# Side-chain preferences of a nanobody against a colicin/pyocin immunity protein

## The target surface

The binder covers a largely acidic surface of a gammaproteobacterial colicin/pyocin immunity protein, where helices and adjoining loops present carboxylates, nonpolar patches and exposed backbone. The binder is a nanobody (VHH) of 124 residues. All structures and binding effects described here come from computational prediction, not measurement.

Target sequence: MNIQDEFKFLVSELLAVPDEVRETEILERLDYLSPDPEYTDYIYHSDEFVNEDGNFDLERYTIKVFSYKPTEFGGR

Starting nanobody: QVQLVESGGSLVQPGGSLRLSCAASGRTSGIDIMGWFRQAPGKEREFVAAIYRNRRLTNYADSAKGRFTLSRDNTKNTVYLQMNSLKPDDTAVYYCAAKVIYRPGGRYTSEMYWGQGTQVTVSS

Modelled complex:
Amino acid sequence: MNIQDEFKFLVSELLAVPDEVRETEILERLDYLSPDPEYTDYIYHSDEFVNEDGNFDLERYTIKVFSYKPTEFGGR
Amino acid sequence: QVQLVESGGSLVQPGGSLRLSCAASGRTSGIDIMGWFRQAPGKEREFVAAIYRNRRLTNYADSAKGRFTLSRDNTKNTVYLQMNSLKPDDTAVYYCAAKVIYRPGGRYTSEMYWGQGTQVTVSS
């Protein structure tokens, strides 16, 4: 399973409301896999990747996360 | 603490419909996710559907897609699971769940609360 496939699988499992122990394991692994340090904000605090029907657009979200470029970080 | 009270479980014929309700009480302002799980005899408990508070985000297990609809009434503390086109394989105890997500020191943690379960039986 490549990195992006593993990332998508774990995010899909996170969306299935795991218990606290499994949730911690998932988030620790995702922290390691994600190039975007703010990846959780798109899951917990944003509807940017939530479709009109309420479903999470896992593919578009994953593309966004893995397109993150630290050298182009614009925050000051 | 959060308390969850389920209702609506019943015996129905295949092809029938059933609506489950779950009302949360106690410290409900902190609930981030409400949803449903189910457990059939001899099987592991499995995710059915969940909805995030104050958001459009919902998620359905593949077995529920197209047949089950999760909704809220005008309050965010009660969720409903409308189950249509029921099959014998849907026979299970259905559990309401609520998750509170915390960020102490910027680190995610959670606490999960469960109802007592309501029996759904789909009999041919």
């Amino acid at each position: 399973m490549n990195i992006q496939d593993e990332f998508k699988f774990l995010v899909s499992e996170l969306l299935a409301v795991p218990d606290e122990v499994r949730e911690t394991e998932i988030l620790e692994r995702l922290d390691y896999l994600s190039p975007d340090p703010e990846y959780t904000d798109y899951i917990y605090h944003s509807d940017e990747f939530v479709n009109e029907d309420g479903n999470f657009d896992l593919e578009r979200y994953t593309i966004k996360v893995f397109s993150y470029k630290p050298t182009e970080f614009g925050g000051r | 603490q959060v308390q969850l009270v389920e209702s609506g479980g019943s015996l129905v014929q295949p092809g029938g419909s059933l609506r489950l309700s779950c009302a949360a009480s106690g410290r409900t302002s902190g609930i981030d996710i409400m949803g449903w799980f189910r457990q059939a005899p001899g099987k592991e408990r499995e995710f059915v559907a969940a909805i995030y508070r104050n958001r459009r985000l919902t998620n359905y297990a593949d077995s529920a897609k197209g047949r089950f609809t999760l909704s809220r009434d005008n309050t965010k503390n009660t969720v409903y699971l409308q189950m249509n086109s029921l099959k014998p394989d849907d026979t299970a105890v259905y559990y309401c769940a609520a998750k509170v997500i915390y960020r102490p020191g910027g680190r995610y943690t959670s606490e999960m609360y469960w109802g007592q379960g309501t029996q759904v039986t789909v009999s041919s």

Residues are numbered sequentially along each chain, without an antibody numbering scheme. Substitutions are always in the binder, and each candidate is built on and compared with the best design so far.

In the starting model, framework residues F37 and F47 lie against target V17. CDR2 follows the target from I43 to F56 and also reaches L15, while CDR3 meets target E20, E23, D41 and Y44.

## Polar contacts along the CDRs

Candidate 1 combines N59I in CDR2 with R103Q and S110Y in CDR3, and is predicted to weaken binding greatly. I59 still touches target L15 but cannot make the asparagine's hydrogen bond to its backbone, and neutral Q103 gives up the salt bridge to target D41. Y110 retains a hydrogen bond to target E23. Elsewhere, binder Y52 picks up the L15 backbone, while binder K99 loses target V17 and P18. The lost polar contacts are plausible causes, though no substitution is isolated.

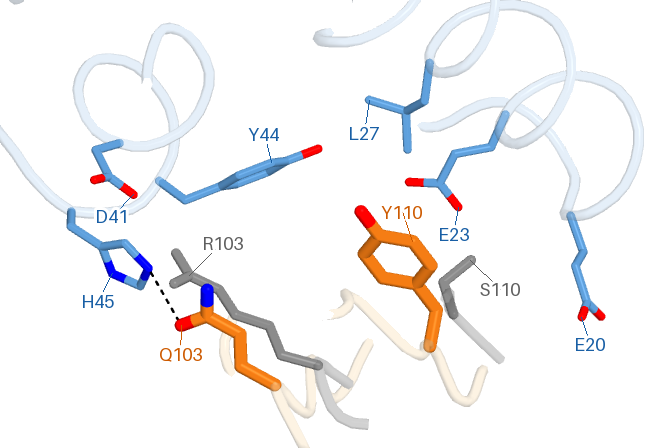
S110Y and R103Q near target E23, D41 and H45, with old side chains in gray, new ones in orange and target residues in blue. Dashes in these pictures mark polar contacts in a single prediction; a bond that most other predictions lack is treated as absent in the text.

Candidate 2, R56F in CDR2, underperforms in silico. The arginine donates a hydrogen bond to the backbone of target V50, whereas phenylalanine has no side-chain donor and only grazes target G54. A ring appears to be a poor exchange for a long, charged donor beside this acidic loop.

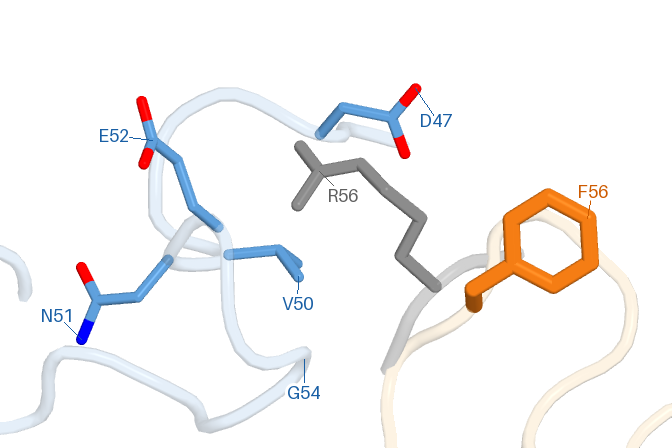
R56F beside target D47, V50 and G54.

In candidate 3, N59F alone is predicted to be damaging. The ring rests against target L15 and A16, but the hydrogen bond to the L15 backbone disappears, as does the contact of binder I33 with target V17. The extra nonpolar contact apparently does not repay the loss of the amide.

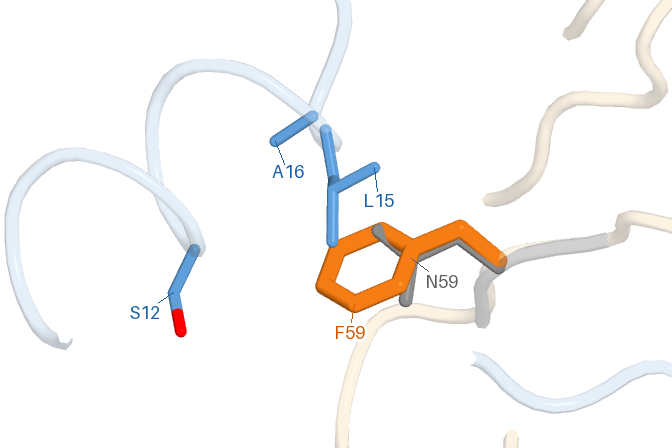
N59F beside target S12, L15 and A16.

Candidate 4, N59Y, is also predicted to weaken binding. Tyrosine contacts the same target residues as phenylalanine and likewise fails to bond to the L15 backbone. Its hydroxyl sits much farther out than the asparagine amide, suggesting that the site needs a donor of the right length.

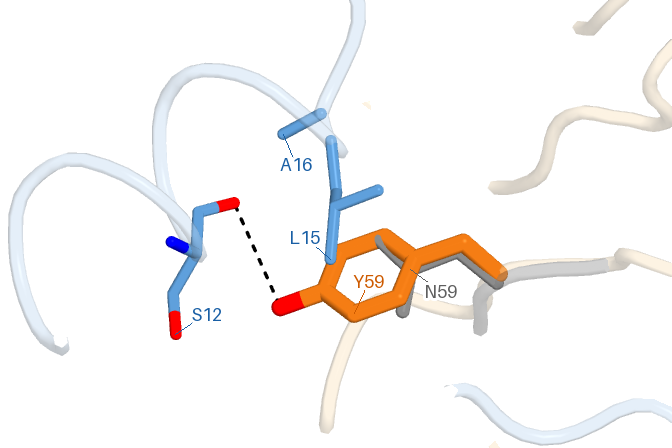
N59Y beside target S12, L15 and A16.

Candidate 5 carries I33N in CDR1 with R103N and R107K in CDR3, and underperforms by a wide margin in silico. Polar N33 largely withdraws from target V17, N103 loses the salt bridge to target D41, and K107 lacks even the arginine's faint contact with target E28. Candidates 1 and 5 both remove R103, which suggests that its charge pair matters, although each includes other changes.

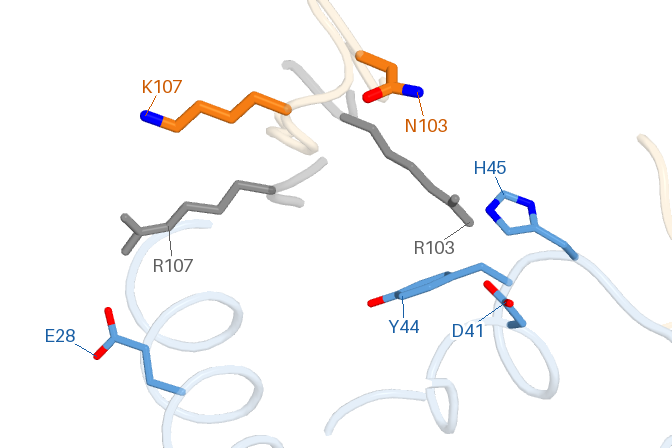
R103N and R107K near target E28, D41 and H45.

Candidate 6 pairs R55G with R56L in CDR2 and is predicted to reduce affinity. R55 bonds to the backbone of target I43, Y44 and S46 and forms a salt bridge with D47, all of which glycine abandons. L56 leans on target D47 but loses the V50 backbone bond. The loop is left with less polar attachment, and the cost cannot be divided between the positions.

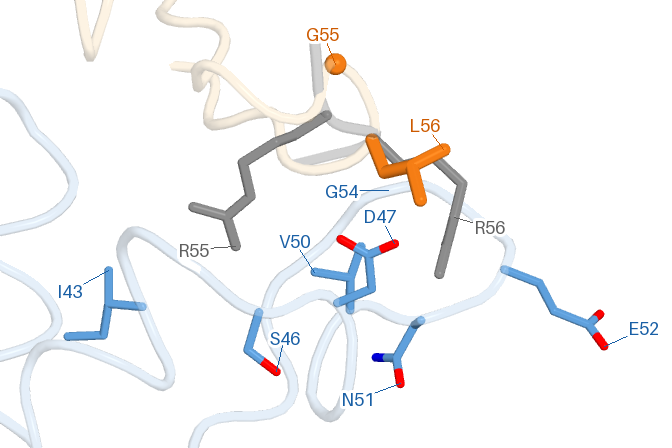
R55G and R56L near target I43, S46, D47 and V50.

## The target's V17–E23 and Y44–D47 segments

Candidate 7, with T109R and M112L in CDR3, underperforms in silico. The threonine's hydrogen bond to target E20 is lost, and the arginine finds no lasting partner despite the nearby negative charge. Residue 112 moves from target V17 to D19. Either change could account for the decline.

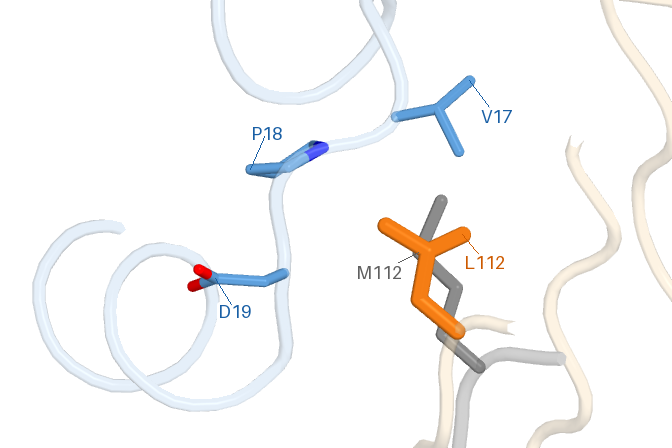
M112L beside target V17, P18 and D19.

Candidate 8, with R55T in CDR2 and M112L in CDR3, is predicted to strengthen binding and becomes the best design so far. Compact T55 gives up the arginine's polar bonds and settles against target Y44, H45 and S46. Neighboring binder R56 now engages target D47 through its backbone and a salt bridge. L112 rests on target D19 instead of V17, and its backbone bonds to target E20. Binder I33 and L57 lose their contacts with target V17 and V50, respectively. A smaller residue at 55 may let R56 take over D47, but neither substitution is tested alone.

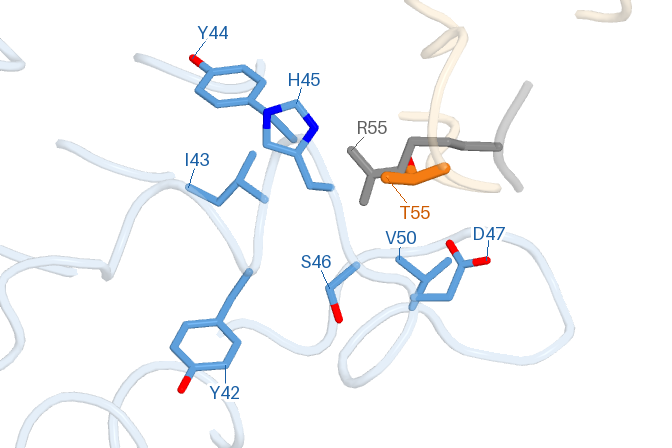
R55T beside target Y44, H45, S46 and D47.

Candidate 9 applies T109R on its own, which is predicted to be tolerated but brings no gain and is not kept. In this background T109 only brushes target E23, and the arginine again makes no persistent contact. With the E20 bond already absent, there seems little to lose, so the cost of a substitution may depend on its background.

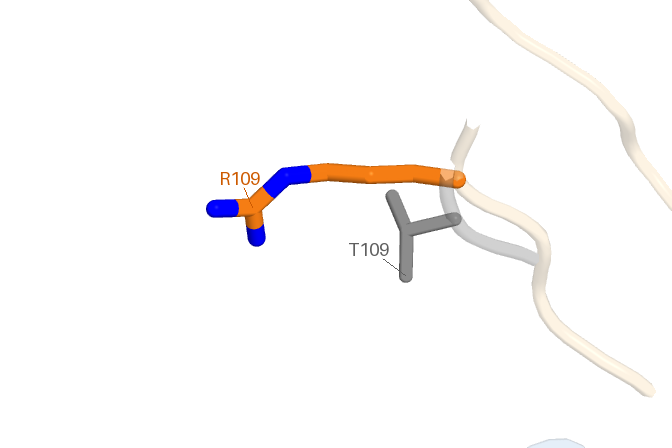
T109R, with no target residue close enough to be drawn.

Candidate 10, V100F in CDR3, leaves predicted binding essentially unchanged and is set aside. Neither side chain holds a contact with the target. Binder Y108 shifts from target L27 toward T40 and gains hydrogen bonds to target D41 and H45, without net benefit.

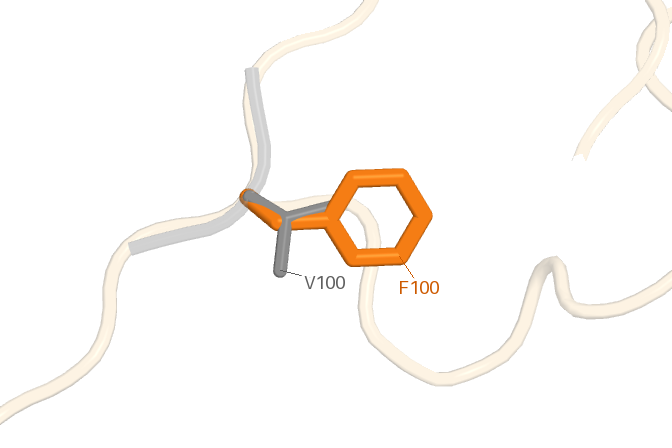
V100F, with no target residue near enough to be shown.

## CDR2 and the target's H45–F56 loop

Candidate 11 introduces A50Y, T55L and R56Y in CDR2 and is predicted to be severely damaging. No reliable binding pose emerges, so the new contacts are unknown. The substitutions enlarge A50, which just reaches target V17, replace the threonine beside target H45, and remove the arginine that grips target D47, V50 and N51. Crowding and lost polar bonds are both possible explanations.

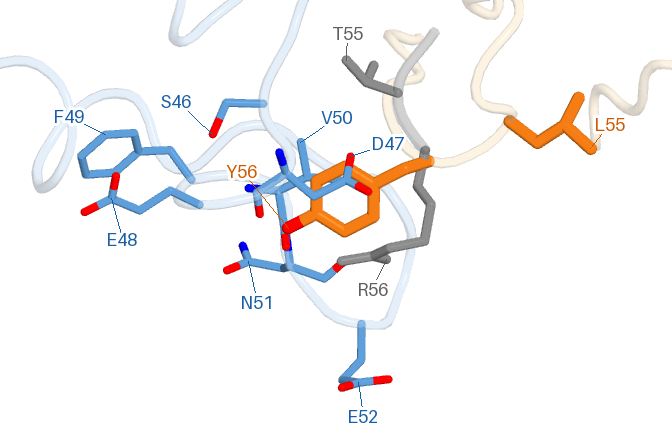
R56Y and T55L laid onto the earlier design's pose, near target S46, D47, V50 and N51.

Candidate 12, R53M in CDR2, outperforms in silico and is carried forward. Neither arginine nor methionine maintains contact with the target. Binder L57 regains target V50, while T55 loses target Y44 and S46 but keeps H45. These contacts do not clearly explain the gain, which may be an indirect effect on loop shape.

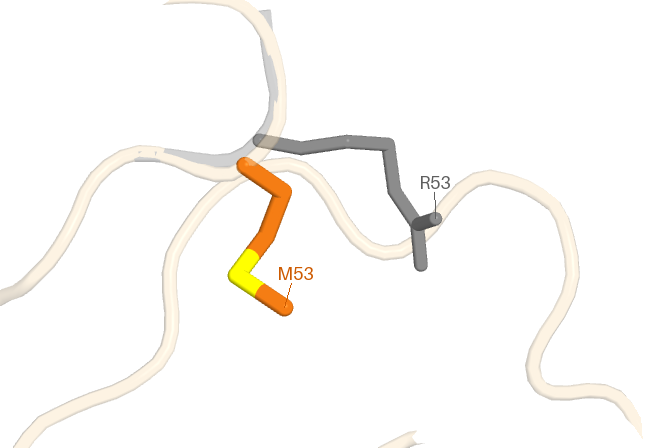
R53M, with no target residue within drawing range.

In candidate 13, R56H in CDR2 with Y108F and S110Y in CDR3 is predicted to weaken binding sharply. The model cannot place this binder with confidence. Histidine is shorter than arginine and mostly neutral, making it an unlikely partner for target D47. Y108 and S110 both hydrogen-bond to target E23 in the parent design, and the substitutions remove the first hydroxyl and displace the second. Their separate effects are unknown.

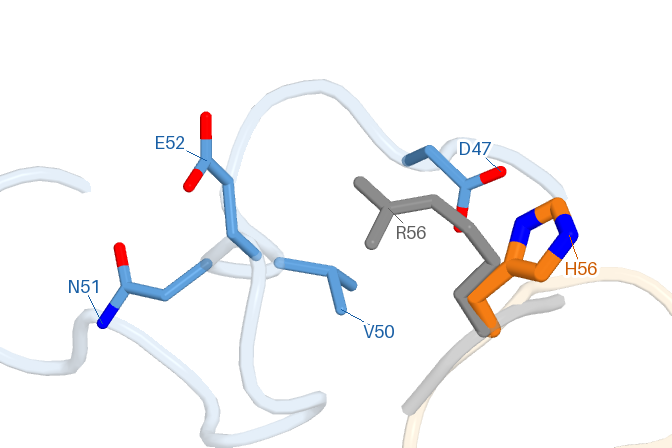
R56H beside target D47, V50 and N51.

Candidate 14, R56I alone, is predicted to lower affinity. Isoleucine preserves the backbone bond to target D47 and the packing against D47 and V50. It loses the salt bridge and the hydrogen bonds to the backbone of target V50 and N51. Because the packing survives, this comparison points to the arginine's charged tip as the valuable part.

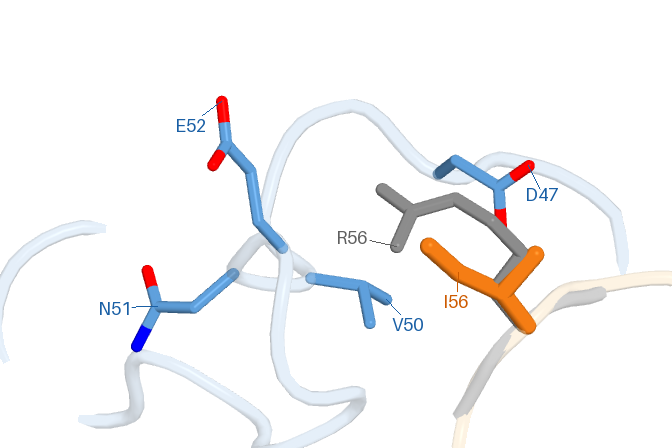
R56I beside target D47, V50 and N51.

Candidate 15, with Y52Q, T55G and N59V in CDR2, underperforms heavily in silico. Its pose is too uncertain to interpret. The substitutions remove the ring that lies on target Y44, the side chain that meets target H45 and the amide that bonds to target L15. Glycine may also loosen the loop, but no single cause can be identified.

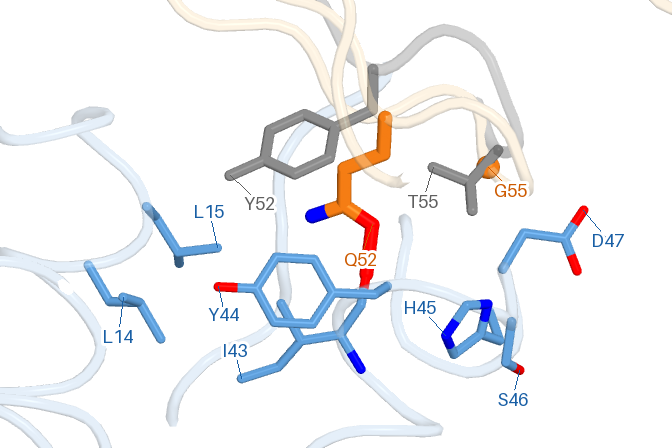
Y52Q and T55G near target L15, Y44 and H45.

## Contacts around target G54, Y44 and V17

Candidate 16 combines T58K in CDR2 with I101L and E111S in CDR3, is predicted to be advantageous, and becomes the best design so far. K58 loses the threonine's side-chain bond to target G54 but keeps the backbone pairing. L101 lies on target Y44 as isoleucine does, and S111 lightly touches target E20, where the glutamate has no stable contact. Binder R107 gains a salt bridge to target D31, the S110 backbone bonds to target E23, and T55 recovers target S46. Adding a positive charge and removing a negative one plausibly suits this acidic surface, though the credit belongs to the set.

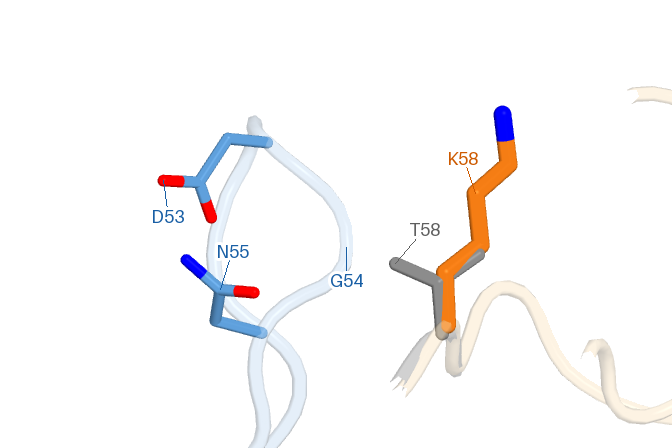
T58K beside target D53, G54 and N55.

Candidate 17, T55M with L57S in CDR2, is predicted to be damaging. Methionine reaches the same target residues as threonine, Y44, H45 and S46. Serine keeps target V50 but loses the leucine's contact with target F56. That lost hydrophobic contact is a reasonable explanation, although a cost from the longer M55 cannot be excluded.

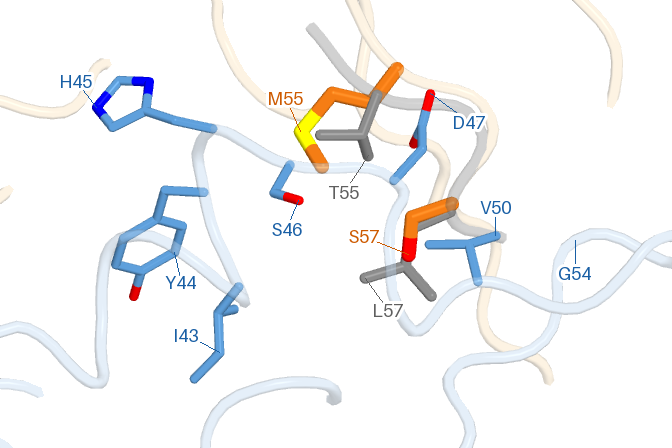
T55M and L57S near target Y44, H45, S46 and V50.

Candidate 18, A50M in CDR2, underperforms in silico. Where alanine scarcely reaches target V17, methionine presses against both L15 and V17, and binder Y52 gains target I43. However, binder K99 loses V17 and T55 loses target S46. The added bulk appears to displace neighboring contacts, so filling this space brings no advantage.

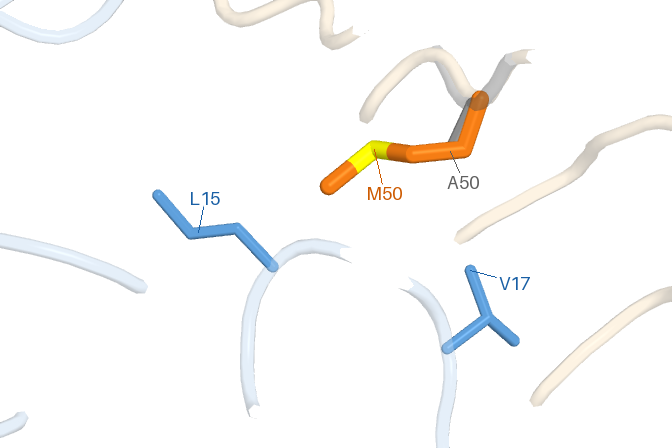
A50M beside target L15 and V17.

## The complete interface

The best design overall is candidate 16, which carries R53M, R55T, T58K, I101L, E111S and M112L. Its interface is modelled with confidence, and it is predicted to bind far more strongly than the starting nanobody.

Final nanobody: QVQLVESGGSLVQPGGSLRLSCAASGRTSGIDIMGWFRQAPGKEREFVAAIYMNTRLKNYADSAKGRFTLSRDNTKNTVYLQMNSLKPDDTAVYYCAAKVLYRPGGRYTSSLYWGQGTQVTVSS

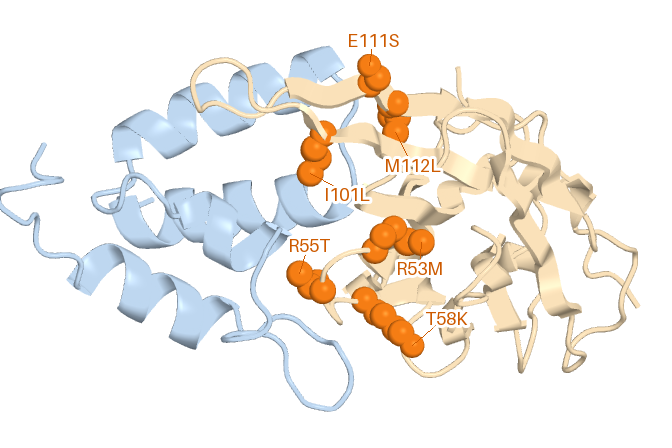
The final complex, with the target in pale blue, the binder in pale orange and side chains that differ from the start as orange spheres.

## What the target wants from a binder

The predictions favor precisely placed hydrogen-bond donors in CDR2, and single substitutions give the clearest support at two binder positions. Arginine at 56 pairs with target D47 and the backbone of V50 and N51. Asparagine at 59 supplies a short donor to the backbone of target L15. Nearby, the favored design has a small threonine at 55 against target Y44–S46, methionine at 53, and backbone pairing between 58 and target G54.

Nonpolar support comes from binder F37 and F47 on target V17, Y52, L101 and Y108 on target Y44, and L57 on target V50 and F56. In CDR3, binder K99, R103 and R107 pair with target E23, D41 and D31, respectively, while S110 bonds to target E23 and the L112 backbone to E20. These roles rest on modelled contacts and combined substitutions, so they are less certain.

The predictions argue against aromatic or aliphatic replacements at 56 and 59, bulk at 50 and, more tentatively, glycine at 55 or loss of the charge at 103. Larger side chains at 100 and 109 find no partner and bring no predicted gain. Positive charge seems most useful where it reaches a specific carboxylate, and extra packing is not expected to compensate for a lost polar anchor.